Mutating a nanobody against a cystatin-B-like protein

The most distinctive residue of this binding site is a proline. It sits on a cystatin-B-like protein from the lamprey family Petromyzontidae, next to a leucine and a histidine, and gives the site a rigid, nonpolar surface for a binder to press against. Charged residues and an exposed strand edge surround it. The binder is a nanobody, a single antibody domain that makes contact mainly through three loops, CDR1, CDR2 and CDR3. Nothing here has been measured: every structure and every binding outcome below is a computational prediction.

The target: MLCGGTHKVQTATADIQKIAEEMKSHAEEKTGKKFTVFEAKTFTTQVVAGTNYFIKVHVGNEEYIHLRVYEPLPHTNQKRSLHSVEHPKQLGDELKYFG
The starting nanobody: QVQLAESGGGLVQPGGSLRLSCSASGGFDGFRFIGWYRQAPGKQRELVASIYKYAGGATNYADSVKGRFTISRDNVEKRVYLEMNNLKPEDTAVYYCNAADIDGNYWGQGTQVTVSS

A model of the two together, with the target as the first chain:
């Protein structure tokens, strides 16, 4: 079982924005909101049997959410899934592990 | 189309060493995950070592190979290596290079490693 913490926070890349967009509808379902702005800003990761991504997403009006996305190991050919969302968040809120 | 090619397999005595190499037709810069898997006869394919781009290039190893195997990446030569030391008969398997970008999951054809006592 992997017990590592998260790595250094990094600026979102095009890959991370794509992961965020894949989760957008699930995040809307979990929060009960519709997002017209959905821009990944930063992220961190936790290596498990696969990878957990923790992504800070700007959703407009100076409001942010944090996504926790699970990505299984590639050999499983399983899709990424949205584990949980923290909302609302502010730009200054630390991006870290949450359950 | 991404093409991965392994080399460096062969027959080795217990306690010996081998270094496997993997090349990618466009290099490795586009991949978030690079791994070595192995499959022994009658067993499922298992991950033995990996590098993850978005964790600062962190490496991970199966418990059965920790301390004996090392995965590394050479950005100049555009290759990924698996250095295998203190080889044991149970390391006998076909070893596969695996790489994934955001949209795709790619495998090489495999290279045979045989550790014969």
């Amino acid at each position: 079982m992997l017990c590592g913490g998260t790595h250094k926070v990094q600026t979102a890349t095009a890959d991370i924005q794509k992961i965020a967009e894949e989760m957008k509808s699930h995040a809307e379902e979990k929060t009960g909101k519709k997002f017209t702005v959905f821009e990944a800003k930063t992220f961190t990761t936790q290596v498990v049997a696969g990878t957990n991504y923790f992504i800070k997403v700007h959703v407009g009006n100076e409001e942010y959410i944090h996504l926790r996305v699970y990505e299984p190991l590639p050999h499983t050919n399983q899709k990424r899934s949205l584990h949980s969302v923290e909302h609302p968040k502010q730009l200054g809120d630390e991006l870290k592990y949450f359950g | 189309q991404v093409q991965l090619a392994e080399s460096g397999g062969g027959l080795v005595q217990p306690g010996g060493s081998l270094r496997l190499s993997c090349s990618a037709s466009g290099g490795f810069d586009g991949f978030r995950f690079i791994g070595w898997y192995r499959q022994a006869p009658g067993k499922q394919r298992e991950l033995v070592a990996s590098i993850y781009k978005y964790a600062g290039g962190a490496t991970n190893y199966a418990d059965s190979v920790k301390g004996r195997f090392t995965i590394s990446r050479d950005n100049v030569e555009k290759r990924v290596y698996l250095e295998m030391n203190n080889l044991k008969p149970e390391d006998t398997a076909v070893y596969y290079c695996n790489a994934a970008d955001i949209d795709g999951n790619y495998w090489g054809q495999g290279t045979q490693v045989t550790v014969s006592s």

Residues are numbered sequentially along each chain, not by an antibody scheme. The proline is the target's P74, flanked by L73 and H75. In the starting design, the binder's F33 (CDR1), A100 and N105 (both CDR3) pack against it. CDR2 runs along the target's H7, Q10, T45 and T51, while CDR3 also reaches D15, K18 and R80. Each mutant below is built on the working design, the best one so far.

The first mutant carries Y52Q, in CDR2. In the starting design, Y52 packs on the target's T51 and hydrogen-bonds to its Y53. Judged against the working design, the Y52Q mutant's predicted hold on the target is firmer, so Q52 is carried forward. Q52 now packs on V47 and hydrogen-bonds to T51. A likely reason is that a flexible, polar side chain suits threonine better than a bulky ring does.

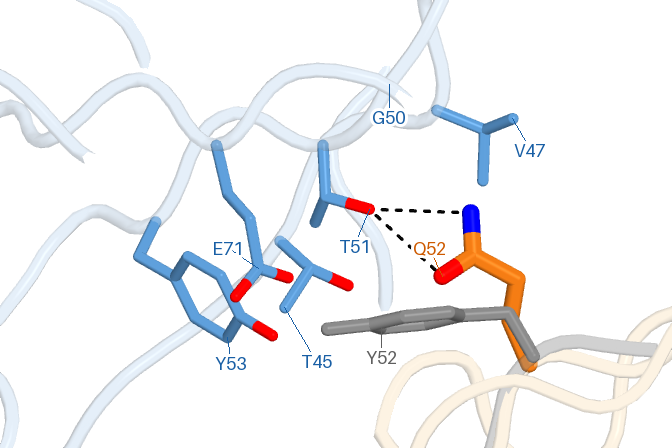
Close-up of Y52Q, with the old side chain in gray, the new one in orange and the target's T45, V47, G50, T51, Y53 and E71 in blue. In every panel, a dashed line is a polar contact in that particular model; only those that persist from model to model count as bonds in the text.

The next mutant combines Y54I and G56L in CDR2 with D103W in CDR3. Y54 hydrogen-bonds to the target's T13 and D15, packs on D15, I16 and F43, and makes backbone hydrogen bonds to Q10 and T45. G56 has a backbone hydrogen bond to H7, and D103 forms a salt bridge with K18. Y54I, G56L and D103W together, scored against the target: a large predicted loss in affinity. The working design stays as it was. The model settles on no reliable placement, so there are no new contacts to read. One plausible factor is that tryptophan has no charge to pair with K18, but the three mutations can't be separated.

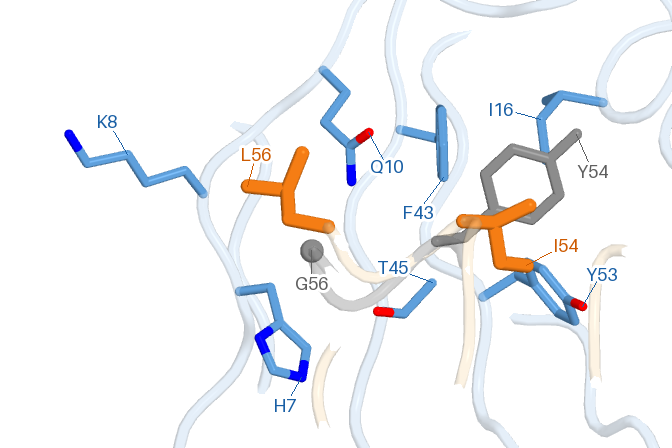
Close-up of Y54I and G56L, with the target's H7, K8, Q10, I16, F43, T45 and Y53.

Another triple mutant has R32H in CDR1, Y54H in CDR2 and I102V in CDR3. R32 pairs with the target's E71 but lies close to R80, which is also positive. Y54 has the contacts just described. I102 packs on D15, K18, I19 and R80, with a backbone hydrogen bond to R80. The outcome of R32H, Y54H and I102V is a predicted gain in binding to the target, and all three join the working design. H32 hydrogen-bonds to E71. H54 keeps the backbone bonds and the packing, and adds contact with Y53. V102 keeps D15, K18 and the backbone bond. The change at 32 may help by easing the repulsion from R80, though the gain belongs to the set.

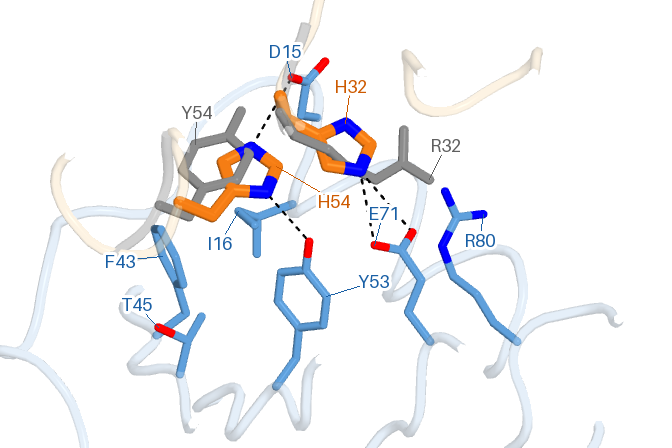
Close-up of Y54H and R32H, with the target's D15, I16, F43, T45, Y53, E71 and R80.

The next mutations are H54V and A55Y in CDR2 and V102D in CDR3. H54 hydrogen-bonds to the target's D15 and Y53, A55 makes a backbone hydrogen bond to H7, and V102 packs on D15 and K18. It would seem that H54V, A55Y and V102D together leave predicted affinity for the target much lower, and none is kept. The predicted complex is too uncertain to show contacts. Valine's side chain can't hydrogen-bond to D15 or Y53, which may contribute.

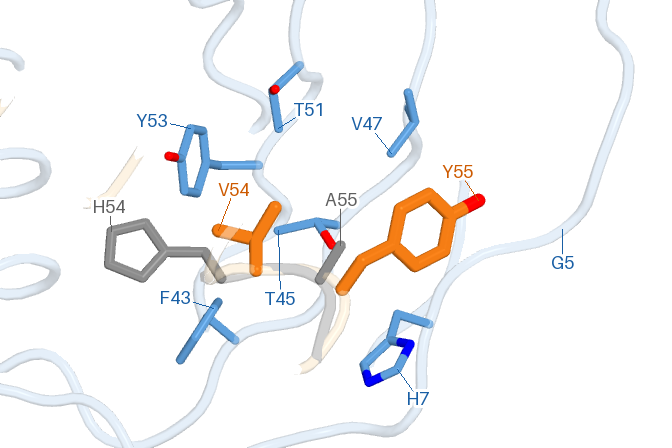
Close-up of H54V and A55Y, laid onto the earlier design's pose, with the target's G5, H7, F43, T45, V47, T51 and Y53.

Now F33I in CDR1 is combined with Q52E and G56F in CDR2. F33 packs on the target's L73 and P74, Q52 hydrogen-bonds to T51, and G56 only grazes H7 and Q10. Judged against the working design, the F33I, Q52E, G56F mutant's predicted hold on the target is far looser, and the working design is unchanged. Again no dependable pose emerges. Isoleucine is greasy but not aromatic, so losing the flat ring beside P74 may matter; this mutant alone can't show it.

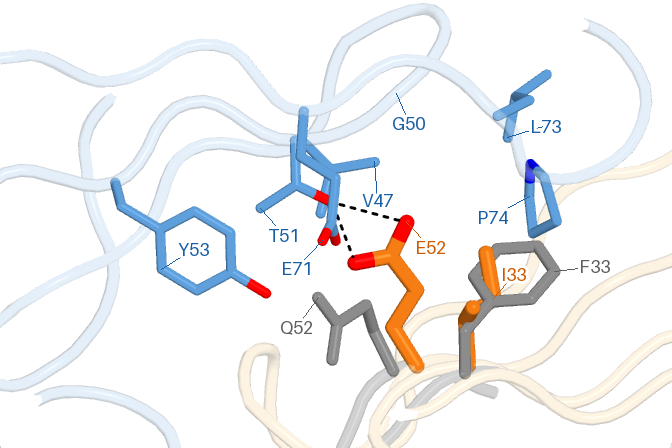
Close-up of Q52E and F33I, with the target's V47, G50, T51, Y53, E71, L73 and P74.

Three CDR2 mutations come next: Q52R, G56D and A58V. Q52 hydrogen-bonds to the target's T51, G56 has only slight contact with H7 and Q10, and A58 has no steady contact. Q52R, G56D and A58V together, scored against the target: a predicted gain in affinity. All three are carried forward. R52 keeps T51, packs on V47 and hydrogen-bonds to the backbone of A49. D56 forms a salt bridge with K8, and V58 packs on H7. The new pairing of opposite charges at K8 is a likely contributor, but the mutations aren't tested apart.

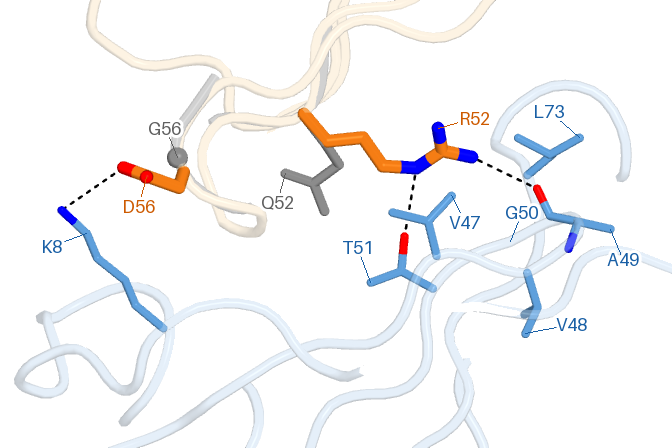
Close-up of Q52R and G56D, with the target's K8, V47, V48, A49, G50, T51 and L73.

The following mutant places tyrosine at three positions: H54Y and A55Y in CDR2 and V102Y in CDR3. H54 touches the target's D15, I16, F43 and Y53, A55 sits on H7, and V102 packs on D15 and K18. The outcome of H54Y, A55Y and V102Y is a large predicted loss of binding to the target, and they are dropped. No contacts can be read with confidence. Since the starting design accommodates Y54, crowding from the larger side chains at 55 and 102 is a reasonable suspicion.

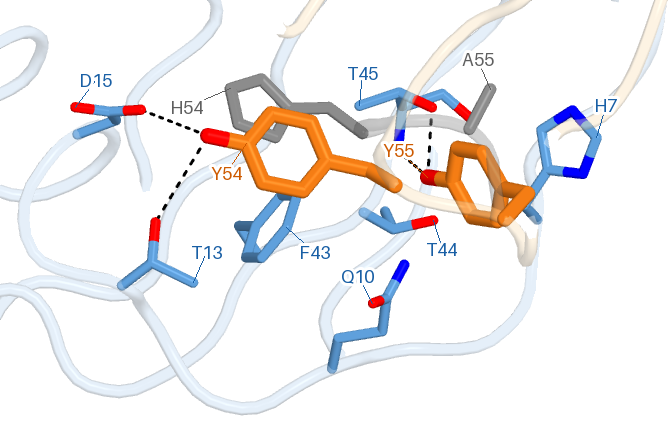
Close-up of H54Y and A55Y, with the target's H7, Q10, T13, D15, F43, T44 and T45.

F33M is a single mutation in CDR1, where F33 packs on the target's L73 and P74. It would seem that F33M leaves predicted affinity for the target lower, and F33 stays. M33 scarcely meets L73 and P74, although the binder's R45 gains packing on H75. Methionine is nonpolar too, so the likely loss is the broad aromatic face.

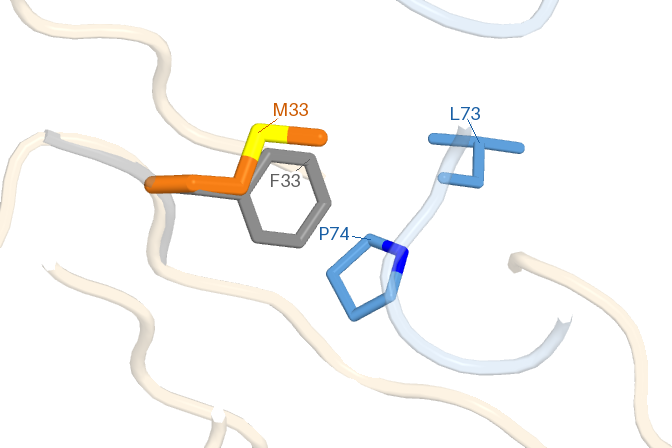
Close-up of F33M, with the target's L73 and P74.

The next mutant takes H32R in CDR1 with H54Y and A55G in CDR2. H32 hydrogen-bonds to the target's E71, H54 spans D15 to Y53, and A55 both packs on H7 and bonds to it through its backbone. Judged against the working design, the H32R, H54Y, A55G mutant's predicted hold on the target is far looser, so all three are set aside. R32 regains its salt bridge with E71, but also its closeness to R80. Y54 loses the backbone bonds to Q10 and T45, G55 loses the packing on H7, and R52 loses A49. Repulsion between R32 and R80 may be part of the cost, even though the binder's K53 gains a salt bridge with D15.

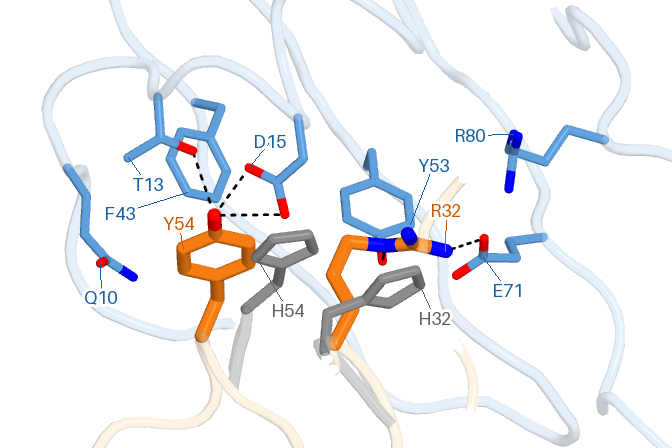
Close-up of H54Y and H32R, with the target's Q10, T13, D15, F43, Y53, E71 and R80.

Three conservative mutations follow: R52K and D56E in CDR2 and V102L in CDR3. R52 holds the target's V47, A49 and T51, D56 pairs with K8, and V102 packs on D15 and K18. R52K, D56E and V102L together, scored against the target: a large predicted loss in affinity. The working design is kept. K52 preserves its contacts and adds the backbone of G50, and L102 adds I19. E56 shifts to H7 and the backbone of K8, giving up the salt bridge. That lost charge pair may count, but the contacts don't account for so large a drop.

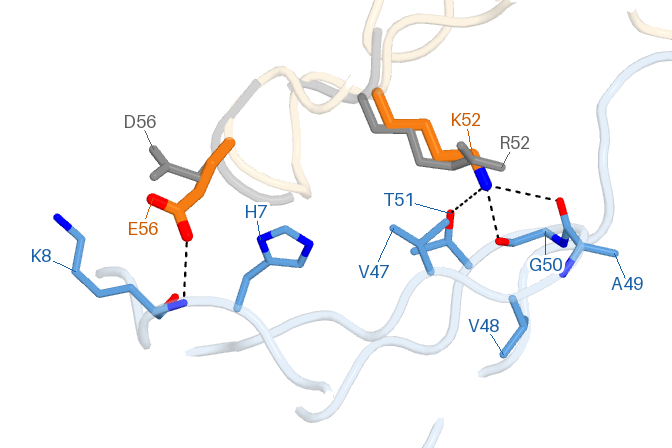
Close-up of R52K and D56E, with the target's H7, K8, V47, V48, A49, G50 and T51.

H54E in CDR2 is now joined by N98E and D101T in CDR3. H54 sits against the target's D15, I16, F43 and Y53, while N98 and D101 lie at the edges of P74 and R80. The outcome of H54E, N98E and D101T is a large predicted loss of binding to the target, and none is carried forward. The pose is unreliable. Glutamate at 54 would bring a negative charge towards the negative D15, a probable part of the problem.

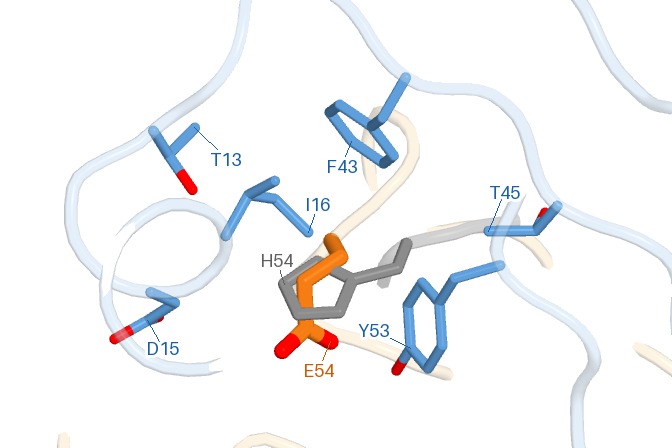
Close-up of H54E, with the target's T13, D15, I16, F43, T45 and Y53.

V102R is a single mutation in CDR3. V102 packs on the target's D15 and K18 and makes a backbone hydrogen bond to R80. It would seem that V102R leaves predicted affinity for the target much lower, and V102 remains. R102 forms a salt bridge with D15, but the backbone bond to R80 goes, as do the salt bridge from D103 to K18 and H54's packing on D15. The new positive charge lies close to K18, and that repulsion probably outweighs the pairing with D15.

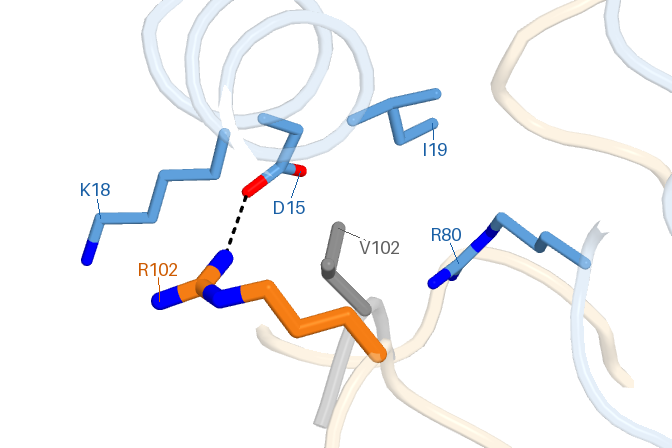
Close-up of V102R, with the target's D15, K18, I19 and R80.

F33S returns to CDR1 on its own. F33 still packs on the target's L73 and P74. Judged against the working design, the F33S mutant's predicted hold on the target is far looser, and F33 is retained. No trustworthy placement results. Serine is small and polar, so it can't fill a nonpolar contact as phenylalanine does.

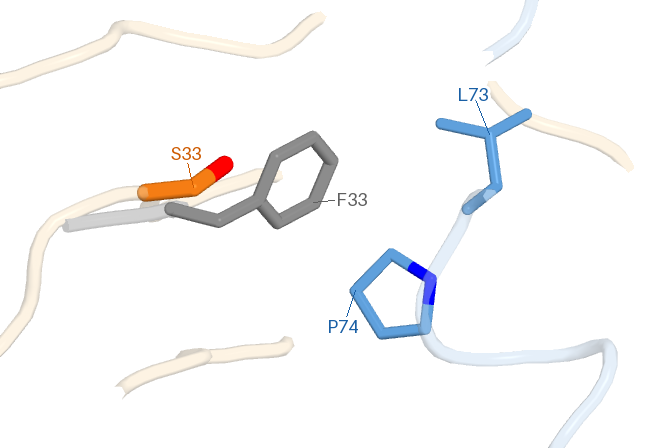
Close-up of F33S, laid onto the earlier design's pose, with the target's L73 and P74.

The next mutant has A55M in CDR2 with N98L and N105L in CDR3. A55 contacts the target's H7, N98 just reaches P74, and N105 packs on P74 and hydrogen-bonds to its backbone. A55M, N98L and N105L together, scored against the target: a large predicted loss in affinity. The mutations are discarded. M55 packs on H7 and V47 but loses the backbone bond to H7. L98 and L105 both pack on P74, yet leucine's side chain can't replace the hydrogen bond from N105, a likely share of the cost. Contacts made by R52, H54 and V58 also weaken.

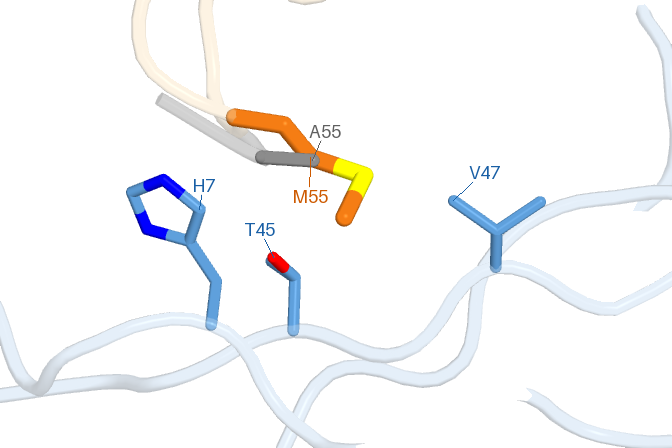
Close-up of A55M, with the target's H7, T45 and V47.

D101S is a single mutation in CDR3, where D101 merely brushes the target's R80. The outcome of D101S is a predicted gain in binding to the target, and S101 enters the working design. S101 itself has no steady contact with the target, while the neighboring V102 gains packing on I19. The contacts offer little explanation; any benefit is probably indirect.

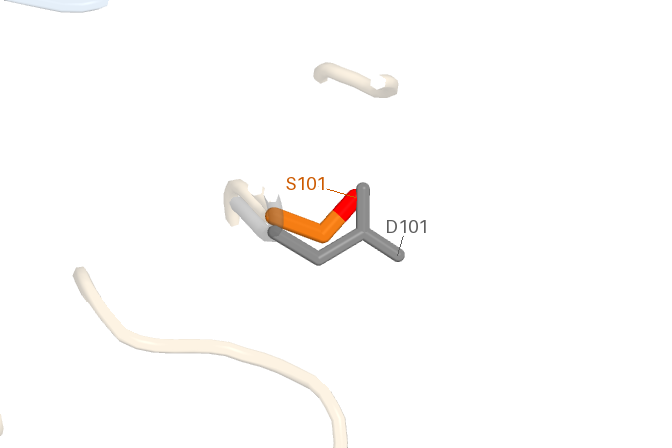
Close-up of D101S, where no target residue is close enough to be drawn.

Another mutant combines F33A in CDR1 with N98L and V102A in CDR3. F33 packs on the target's L73 and P74, N98 lies near P74, and V102 packs on D15, K18 and I19. It would seem that F33A, N98L and V102A together leave predicted affinity for the target much lower, and the working design stands. No confident contacts remain to compare. Alanine is much smaller than phenylalanine, so the loss of nonpolar surface at 33 is a likely factor.

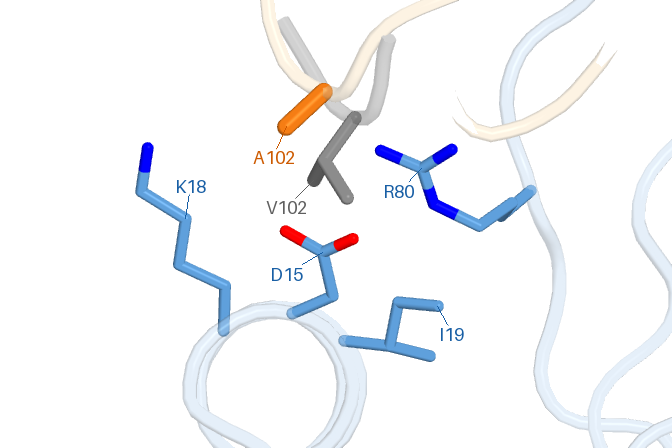
Close-up of V102A, laid onto the earlier design's pose, with the target's D15, K18, I19 and R80.

The best design overall is therefore the one that carries R32H, Y52R, Y54H, G56D, A58V, D101S and I102V relative to the start, with a much stronger predicted hold on the target.

The best nanobody: QVQLAESGGGLVQPGGSLRLSCSASGGFDGFHFIGWYRQAPGKQRELVASIRKHADGVTNYADSVKGRFTISRDNVEKRVYLEMNNLKPEDTAVYYCNAASVDGNYWGQGTQVTVSS

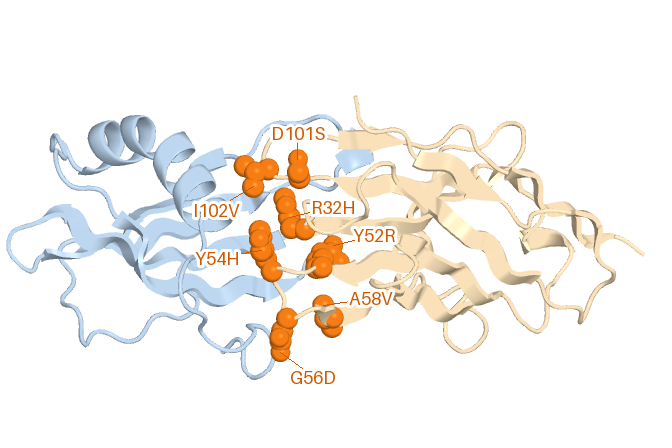
The whole final complex, with the target in pale blue, the binder in pale orange and the side chains that differ from the start as orange spheres.

What does this target want from a binder? The predictions most clearly favor phenylalanine at 33, against L73 and P74: methionine and serine each do worse there on their own, and mutants with isoleucine or alanine also fail. At 102 they favor a compact, nonpolar valine between D15, K18 and I19. Arginine alone is costly there, while aspartate, tyrosine, leucine and alanine fail only in company, so their own effects are uncertain.

In CDR2, the predictions favor histidine at 54, which reaches D15 and Y53, and a long, polar arginine at 52 beside V47 and T51. Aspartate at 56 suits K8, and small alanine at 55 suits H7, with every replacement tried at 55 failing as part of a group. At 32, histidine meets E71 without arginine's full charge near R80. D103, opposite K18, and N105, at P74, look worth keeping, though each was changed only alongside other residues. Serine at 101 is favored for reasons the contacts don't show.

The things to avoid are losing the aromatic ring at P74, placing positive charge at 102 near K18, and, more tentatively, placing negative charge at 54 near D15 or large side chains at 55. A new contact is no guarantee either: several mutants gain a salt bridge or extra packing and are still predicted to bind less well.